An aspartate set among glutamates on a helix marked the site where the starting antibody Fv met its target, a bacterial response regulator. The heavy chain (HC) faced this acidic helix, while the light chain (LC) lay across neighbouring strands and a second helix.

Target sequence: MPQTASKNARAVQRQTARPRIVSVEDDEDVQEVLRTWLSRDYDLVVLPHGEDLIDEVQLLQPDLVMLDIGLPGPDGLLLCQRLRRLSRLATVPILIFSGRQDDEAFLSSVQAGASSFLLKPVTKEELLGRLSELLER

Starting Fv: VH: QVQLVQSGGGVVQPGRSLKLSCLASGYTITARVMNWVKQRPGRGLEWIGRISVNLGIIHYNQDFKDRFTISRDKSKNTLYLQMNSLRPEDTAVYYCARDYKGYLADWGQGTLVTVSS VL: DIQMTQSPSTLSASVGDRVTITCKASENVYKQLSWYQQKPGKAPKLLIYGASKLQTGVPSRFSGSGSGTDFTLTISSLQPDDFATYYCGQQKGISSTFGQGTKVEVK

Backbone model:
């Protein structure tokens, strides 16, 4: 009985506010697509640089983080590891949203603490479906 | 450096139409999101809308979307604002502006439109 | 739409004064806020982006602070070139919106 009442209270609270998604994305075209697809259902914040996310994590308090790992080097994977070390974001869903997939990138994502991996390009329905799944955890 | 050169303004009677132009020069690859902004004499800035040049995605301020249309010609590197059924309150300077990472980083010189009988 | 309210509407100041302009958003815009300067007959010019980051070529006497709904533009020591109108703008919402402007004029 207590778990059911607590779950219902938390579910009601989330239904009255849009989940906050923070996307680290430097491609302006992708940013505009995300704003178009997600802004109705989500409180979307788009950051061009991963350092802005780390610096602003206390303000942002995201319910989900989207990271692009297609940047030079392993910056998205390193950022994922750093997010997991922050106590407030240790369990926040992290979606890697990338234009390239190979076995090394996927395995490294899992080891860095990513929750899911989605290859660009995607349909609106594919992205919304994945986000819904991740946020229902 | 990015330069936005505007043209197409003038004096027109109420009810008429006018098409404003904004030519982007000095860059080609980074001109991805372009905006139109209105400023009435002695008043503040009012956003009209923006267009993703590559994707053609357009967002409008609700107050303008029934009479104003944003478009572009990629081959001419030119942004347009089509203004229909003009009213005296449309008398203003109109700016085009380039969005860079979510901020209006570069602005055209402005085009005066005067709507009077 | 997210409404932006600036204070004050007009400010009289002397060269050397510390000038503070505030901007309040009707809802949380995080740090998705910018400040623009406009002189008569000229287009606006970006001064501050990301609430606090100085645009290239802008003098260091300009600074921005704040997050969420309350933001401040500060000019630490007003110069003759700084008499102008200042606007805040938010780019968090799908529609962009601006404050009504603050005119900084000679005392």
């Amino acid at each position: 009985m207590p778990q059911t009442a607590s779950k219902n209270a938390r579910a009601v609270q989330r239904q009255t506010a849009r989940p906050r998604i923070v996307s680290v994305e430097d491609d302006e075209d992708v940013q505009e697509v995300l704003r178009t697809w997600l802004s109705r259902d989500y409180d979307l914040v788009v950051l061009p640089h991963g350092e802005d996310l780390i610096d602003e994590v206390q303000l942002l308090q995201p319910d989900l983080v989207m990271l692009d790992i297609g940047l030079p080097g392993p910056d998205g994977l390193l950022l994922c590891q750093r997010l997991r070390r922050l106590s407030r974001l240790a369990t926040v869903p992290i979606l890697i949203f990338s234009g390239r997939q190979d076995d090394e990138a996927f395995l490294s994502s899992v080891q860095a603490g990513a929750s899911s991996f989605l290859l660009k390009p995607v349909t609106k329905e594919e992205l919304l479906g994945r986000l819904s799944e991740l946020l229902e955890r | 450096q990015v330069q936005l050169v505007q043209s197409g303004g003038g004096v027109v009677q109420p009810g008429r139409s006018l098409k404003l132009s904004c030519l982007a020069s000095g860059y080609t690859i980074t001109a991805r999101v372009m905006n139109w902004v209105k400023q009435r004499p002695g008043r503040g800035l009012e956003w009209i809308g923006r267009i993703s040049v590559n994707l053609g995605i357009i967002h409008y301020n609700q107050d303008f979307k029934d009479r104003f249309t944003i478009s572009r010609d990629k081959s001419k590197n030119t942004l347009y604002l089509q203004m229909n059924s003009l009213r005296p309150e449309d008398t203003a300077v109109y700016y085009c502006a380039r969005d860079y990472k979510g901020y209006l980083a570069d602005w055209g010189q402005g085009t005066l439109v005067t709507v009077s009988s | 739409d997210i409404q932006m309210t600036q204070s004050p509407s007009t400010l009289s100041a002397s060269v050397g004064d510390r000038v503070t302009i505030t901007c309040k958003a009707s809802e949380n815009v995080y740090k998705q806020l910018s400040w623009y300067q406009q002189k008569p007959g000229k287009a606006p010019k970006l001064l501050i982006y990301g609430a606090s980051k100085l645009q290239t070529g802008v003098p260091s006497r300009f600074s921005g602070s704040g997050s969420g709904t309350d933001f401040t533009l500060t000019i630490s020591s007003l110069q003759p070139d700084d008499f102008a109108t200042y606007y805040c703008g938010q780019q968090k919402g799908i529609s962009s919106t601006f404050g009504q402007g603050t005119k900084v004029e000679v005392k």

All structures, and the direction of every change in binding, were computed and not checked by measurement. Numbering is sequential along each chain; binder residues carry HC or LC, and unprefixed residues belong to the target.

Round 1 introduced LC p.Lys31Arg in CDR-L1, where the lysine rested against Glu56 and Leu59. The result was a predicted gain, and the variant became the parent sequence. Arginine kept both contacts and added a salt bridge to Glu56, probably because its longer side chain reached the carboxylate more easily.

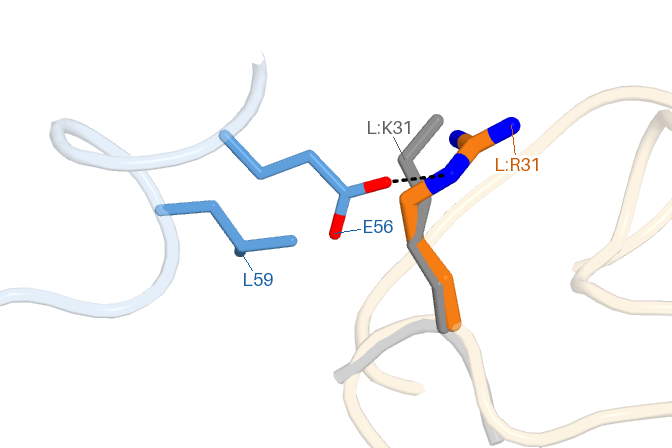
LC p.Lys31Arg is shown with the old side chain in gray, the new one in orange, and target Glu56 and Leu59 in blue. Each close-up shows one of several predicted models, with close polar atoms joined by dashes; the text follows the consensus of the predictions, so the two can differ.

Round 2 combined HC p.Arg50His/LC p.Lys53Trp. The CDR-H2 arginine had formed a salt bridge with Glu32, close to Arg35, and the CDR-L2 lysine another with Asp52. By the model, the variant was far less likely to bind, and it was discarded. No reliable complex emerged. Removing positive partners for the target's acids was a plausible cause, although neither mutation was tested alone.

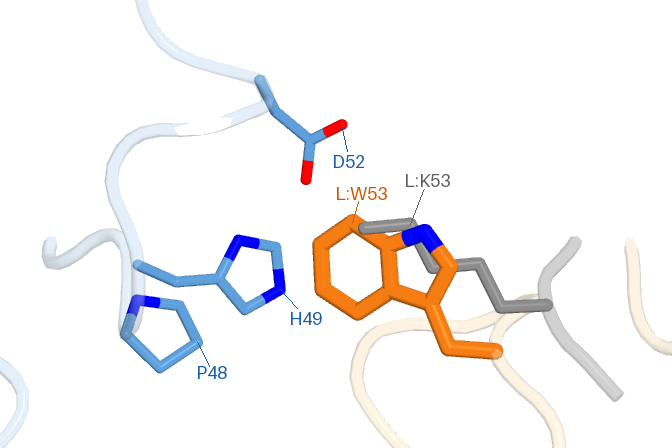
LC p.Lys53Trp is shown near target Pro48, His49 and Asp52.

In round 3, HC p.Leu55Phe replaced a CDR-H2 leucine that lay against Asp29. A large predicted loss followed, so leucine stayed. Phenylalanine still touched Asp29 and also reached Val33, with small shifts elsewhere; these contacts did not explain the loss.

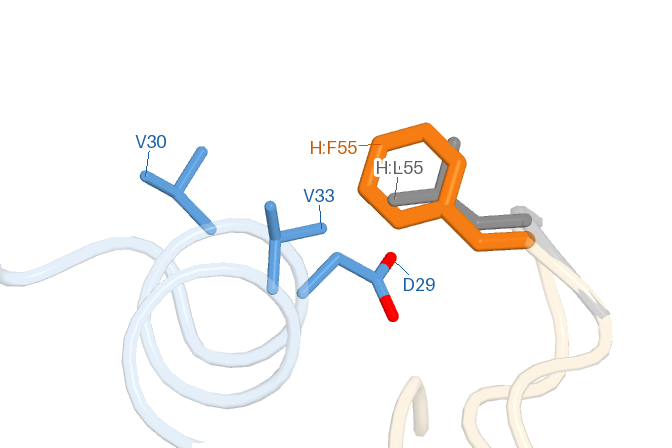
HC p.Leu55Phe is shown beside target Asp29, Val30 and Val33.

Round 4 tested HC p.Arg32Lys in CDR-H1, where arginine formed salt bridges with Asp27 and Asp29 and leaned on Glu28. Predicted binding was essentially unchanged, and the parent sequence was retained. Lysine only grazed Glu28, suggesting that the lost salt bridges had contributed little.

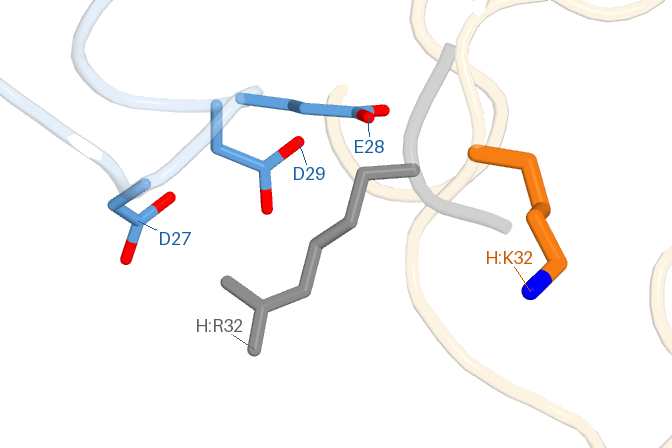
HC p.Arg32Lys is shown with target Asp27, Glu28 and Asp29.

Round 5 paired HC p.Asp99Thr/LC p.Gln91Asn. The CDR-H3 aspartate had sat near the similarly charged Glu28, and the CDR-L3 glutamine had brushed Arg35. The pair was predicted to improve binding and was carried forward. Both new residues touched the same partners lightly. HC Val33 gained a backbone hydrogen bond to Glu28 as HC Lys101 lost one, and HC His59 stopped packing against Thr36. Relief of charge repulsion was the likeliest explanation, though the mutations were not separated.

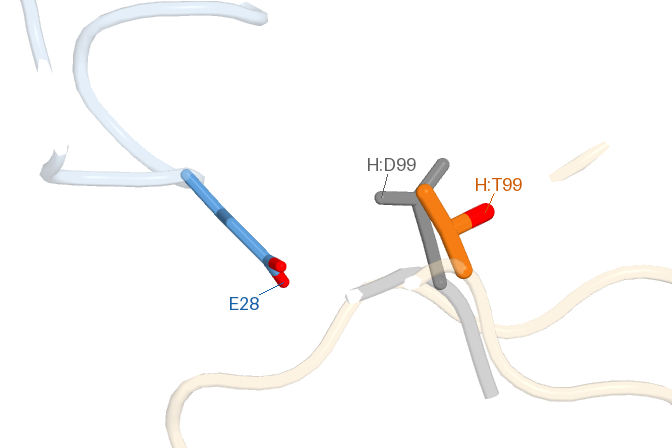
HC p.Asp99Thr is shown next to target Glu28.

In round 6, HC p.Val53Thr/LC p.Arg31Lys changed a CDR-H2 valine with no persistent contact and reverted the arginine that engaged Glu56 and Leu59. The variant was about level by the score and was not adopted. Threonine packed against Glu28 and hydrogen-bonded to Asp29, which also gained backbone hydrogen bonds with HC Asn54 and HC Leu55. Lysine lost the salt bridge and the Leu59 contact. Given round 1, opposing effects may have cancelled.

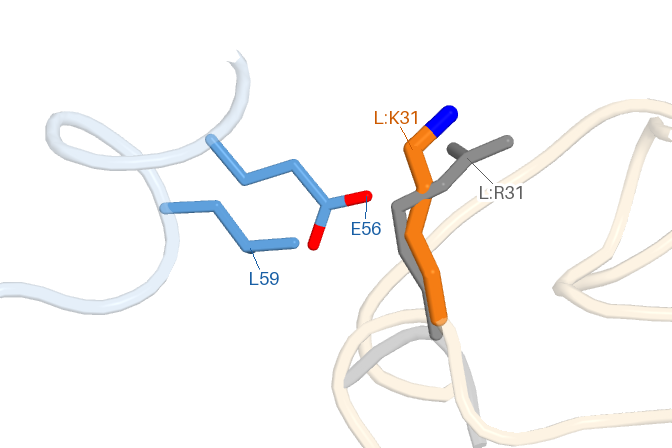
LC p.Arg31Lys is shown with target Glu56 and Leu59.

Round 7 made HC p.Ser52Glu at a CDR-H2 serine that hydrogen-bonded to Asp29 and lay against Glu32. This was predicted to impair binding severely and was rejected. The model could not place the Fv with confidence, perhaps because a longer, negative side chain had been forced between acidic residues.

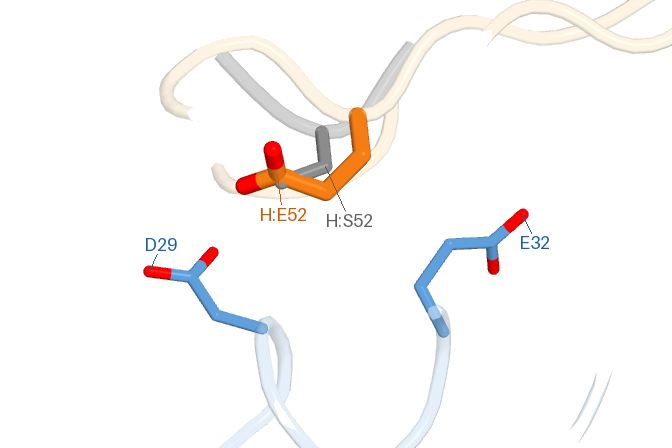
HC p.Ser52Glu is shown with target Asp29 and Glu32.

Round 8 examined HC p.Leu55Ile/LC p.Ile94Val. The leucine had contacted Asp29, while the CDR-L3 isoleucine had skimmed Arg35, Thr36 and Ser39. Neither a clear gain nor a clear loss was predicted, and the parent sequence stood. HC Ile55 kept the Asp29 contact and LC Val94 still brushed Arg35 and Ser39, consistent with similar aliphatic side chains doing similar work.

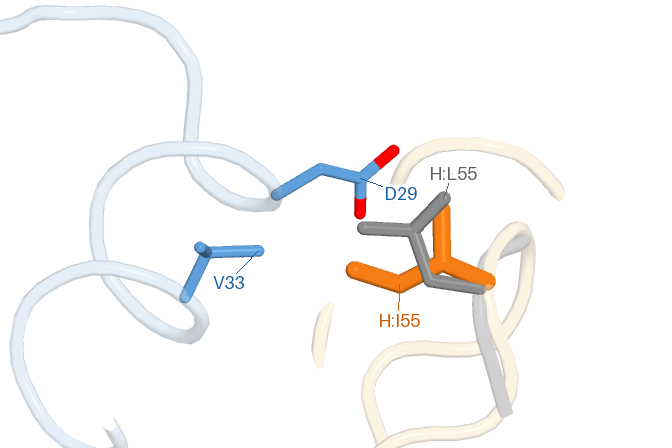
HC p.Leu55Ile is shown beside target Asp29 and Val33.

Round 9 returned to the serine contacting Asp29 and Glu32, with HC p.Ser52Lys. The variant was far inferior by the score and was dropped. It yielded no dependable binding geometry, despite a charge complementary to the helix. Since long side chains of either charge had fared badly, this position probably required small size, the serine hydroxyl, or both.

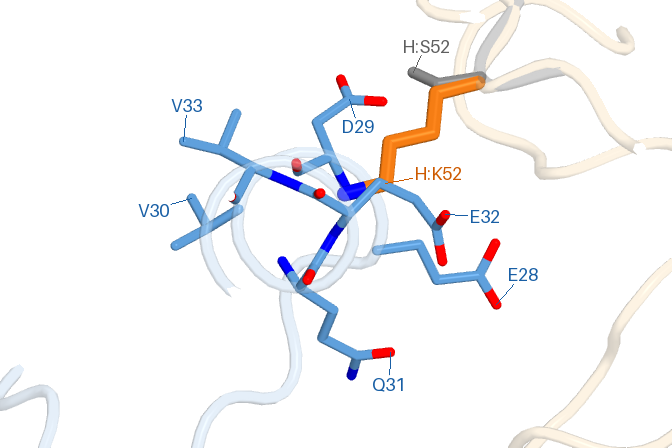
HC p.Ser52Lys is laid onto the earlier design's pose, with the target stretch from Glu28 to Val33.

Round 10 brought together HC p.Arg32Lys/p.Val53Pro/p.Gly102Leu. By then the arginine only grazed Glu28, and neither the valine nor the CDR-H3 glycine held a steady contact. The model rated the variant more likely to bind, and it became the parent sequence. HC Lys32 remained marginal, HC Pro53 settled against Glu28 and Asp29, and HC Leu102 met Pro48. Asp29 also gained packing from HC Ser52 and backbone hydrogen bonds with HC Asn54 and HC Leu55. Proline may have steadied the loop while leucine added nonpolar contact, but the credit could not be divided.

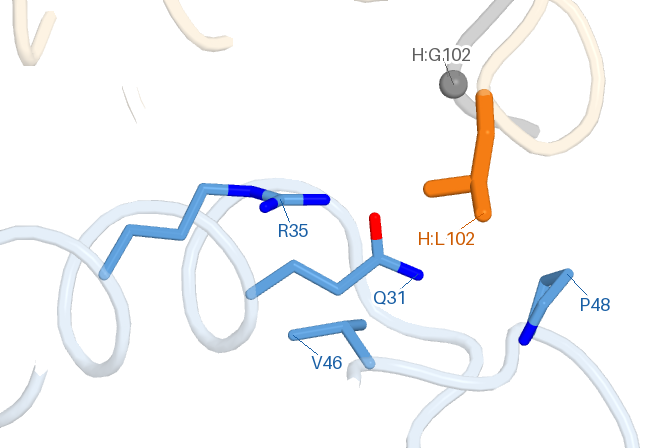
HC p.Gly102Leu is shown among target Gln31, Arg35, Val46 and Pro48.

Round 11 applied HC p.Leu102Gly/LC p.Gln32Phe/LC p.Lys92Phe. The leucine had touched Pro48, and the CDR-L1 glutamine had hydrogen-bonded to the Val46 backbone. The CDR-L3 lysine, though near Arg18, had made a salt bridge with Asp43 and a backbone hydrogen bond with Arg35. The predicted loss was large, and none of the mutations was kept. No credible pose was obtained. Phenylalanine side chains cannot supply those polar bonds, which may have compounded the removal of the leucine.

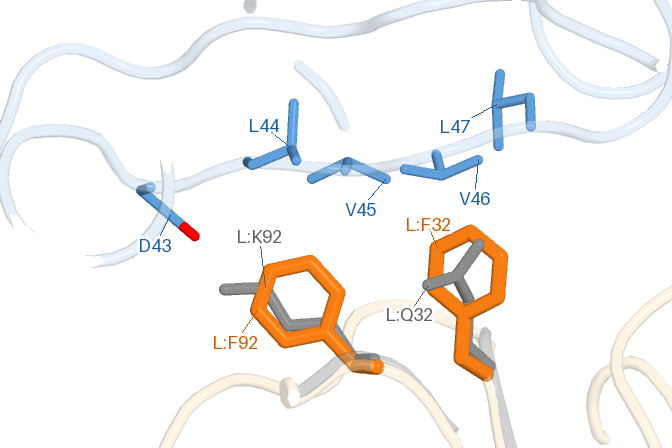
LC p.Lys92Phe/p.Gln32Phe is laid onto the earlier design's pose, alongside target Asp43 to Leu47.

Round 12 comprised HC p.Leu55Met/LC p.Tyr30Asp/LC p.Asn91His. The CDR-L1 tyrosine had hydrogen-bonded to Arg20 and Asp43 and packed against them, Val45, Leu59 and Leu60; the leucine had engaged Asp29, and the asparagine had brushed Arg35. Inferior by the score, the variant was set aside. Methionine kept the Asp29 contacts and added Val33, while histidine stayed peripheral. LC Asp30 formed a salt bridge with Arg20 but sat near Asp43 and packed only against Leu60. Elsewhere, HC Asn54 lost a hydrogen bond to Asp29. Lost aromatic packing and new repulsion probably outweighed the added salt bridge.

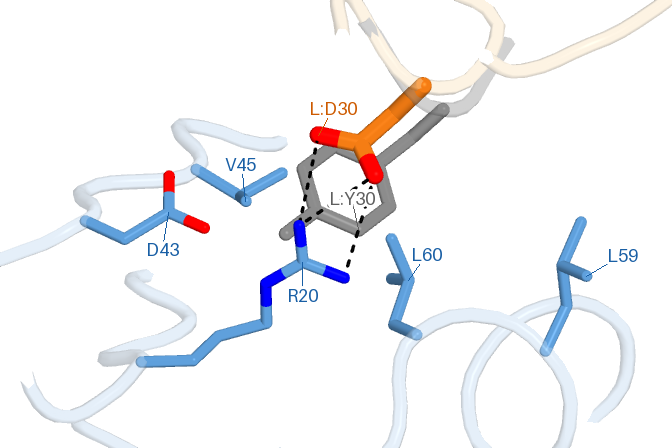
LC p.Tyr30Asp is shown with target Arg20, Asp43, Val45, Leu59 and Leu60.

In round 13, HC p.Gly56Arg/LC p.Tyr30His/LC p.Arg31Leu altered a CDR-H2 glycine that skimmed Asp29, the same tyrosine, and the arginine paired with Glu56. The combination was predicted to impair binding, leaving the parent sequence in place. HC Arg56 hardly touched Asp29. Histidine retained the Asp43 hydrogen bond and some packing but lost the Arg20 hydrogen bond and the Leu59 contact. Leucine rested on Glu56 and Leu59 without a salt bridge. Either LC mutation could have contributed to the loss.

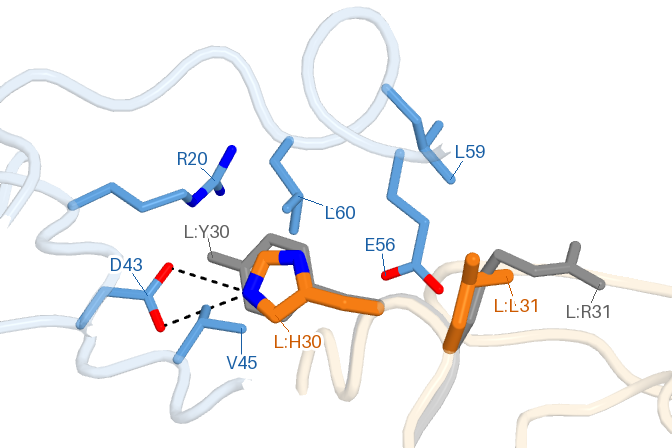
LC p.Tyr30His/p.Arg31Leu is shown with the old binder laid onto the new pose, near target Arg20, Asp43, Val45, Glu56, Leu59 and Leu60.

Round 14 tested HC p.Leu55Gly/HC p.Lys101Gln/LC p.Gly93Asp. The leucine had engaged Asp29, the CDR-H3 lysine had lain against Pro48 and His49, and the CDR-L3 glycine had grazed Arg35. By the model, this variant was much less likely to bind, and it was not retained. The Fv moved to a different surface, with HC Gln101 against Phe106, HC Gly55 brushing Glu104 and LC Asp93 brushing Val110. Reduced packing and a more negative charge may have disfavoured the original acidic site.

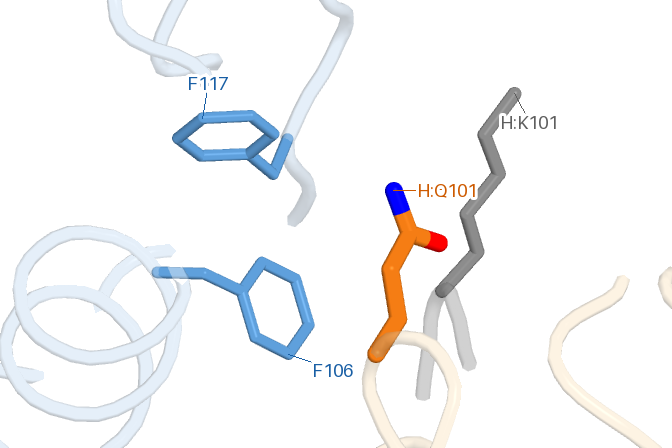
HC p.Lys101Gln is shown with the old binder laid onto the new pose, near target Phe106 and Phe117.

The best design was therefore that of round 10, carrying HC p.Arg32Lys/p.Val53Pro/p.Asp99Thr/p.Gly102Leu and LC p.Lys31Arg/p.Gln91Asn. It represented a large predicted gain over the start, and its interface was modelled with confidence.

Final Fv: VH: QVQLVQSGGGVVQPGRSLKLSCLASGYTITAKVMNWVKQRPGRGLEWIGRISPNLGIIHYNQDFKDRFTISRDKSKNTLYLQMNSLRPEDTAVYYCARTYKLYLADWGQGTLVTVSS VL: DIQMTQSPSTLSASVGDRVTITCKASENVYRQLSWYQQKPGKAPKLLIYGASKLQTGVPSRFSGSGSGTDFTLTISSLQPDDFATYYCGQNKGISSTFGQGTKVEVK

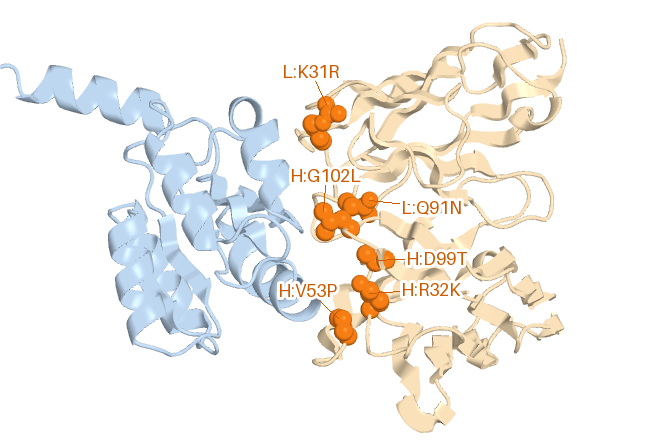
The final complex is shown with the target in pale blue, the binder in pale orange, and side chains that differ from the start as orange spheres.

At the acidic helix, the predictions favoured a closely fitting CDR-H2: a small hydroxyl at HC Ser52, hydrogen bonds from HC Asn54 and HC Leu55 to Asp29, and HC Arg50, HC Ile57 and HC His59 around Glu32. Leucine or isoleucine suited HC position 55. Proline at HC 53, a neutral residue at HC 99 and leucine at HC 102, which joined HC Lys101 on Pro48, were favoured within combinations. On the LC side, the preferred arrangement had tyrosine at position 30 spanning polar and nonpolar partners, glutamine at 32 bonding to the Val46 backbone, and lysines at 53 and 92 pairing with Asp52 and Asp43. Arginine at LC 31, facing Glu56, gave the only predicted gain isolated to one mutation. The predictions argued directly against long charged residues at HC 52 and phenylalanine at HC 55. From combined mutations, and so less certainly, they also argued against placing acids beside Glu28 or Asp43, replacing LC Tyr30, or removing the positive partners of Glu32, Asp43 and Asp52.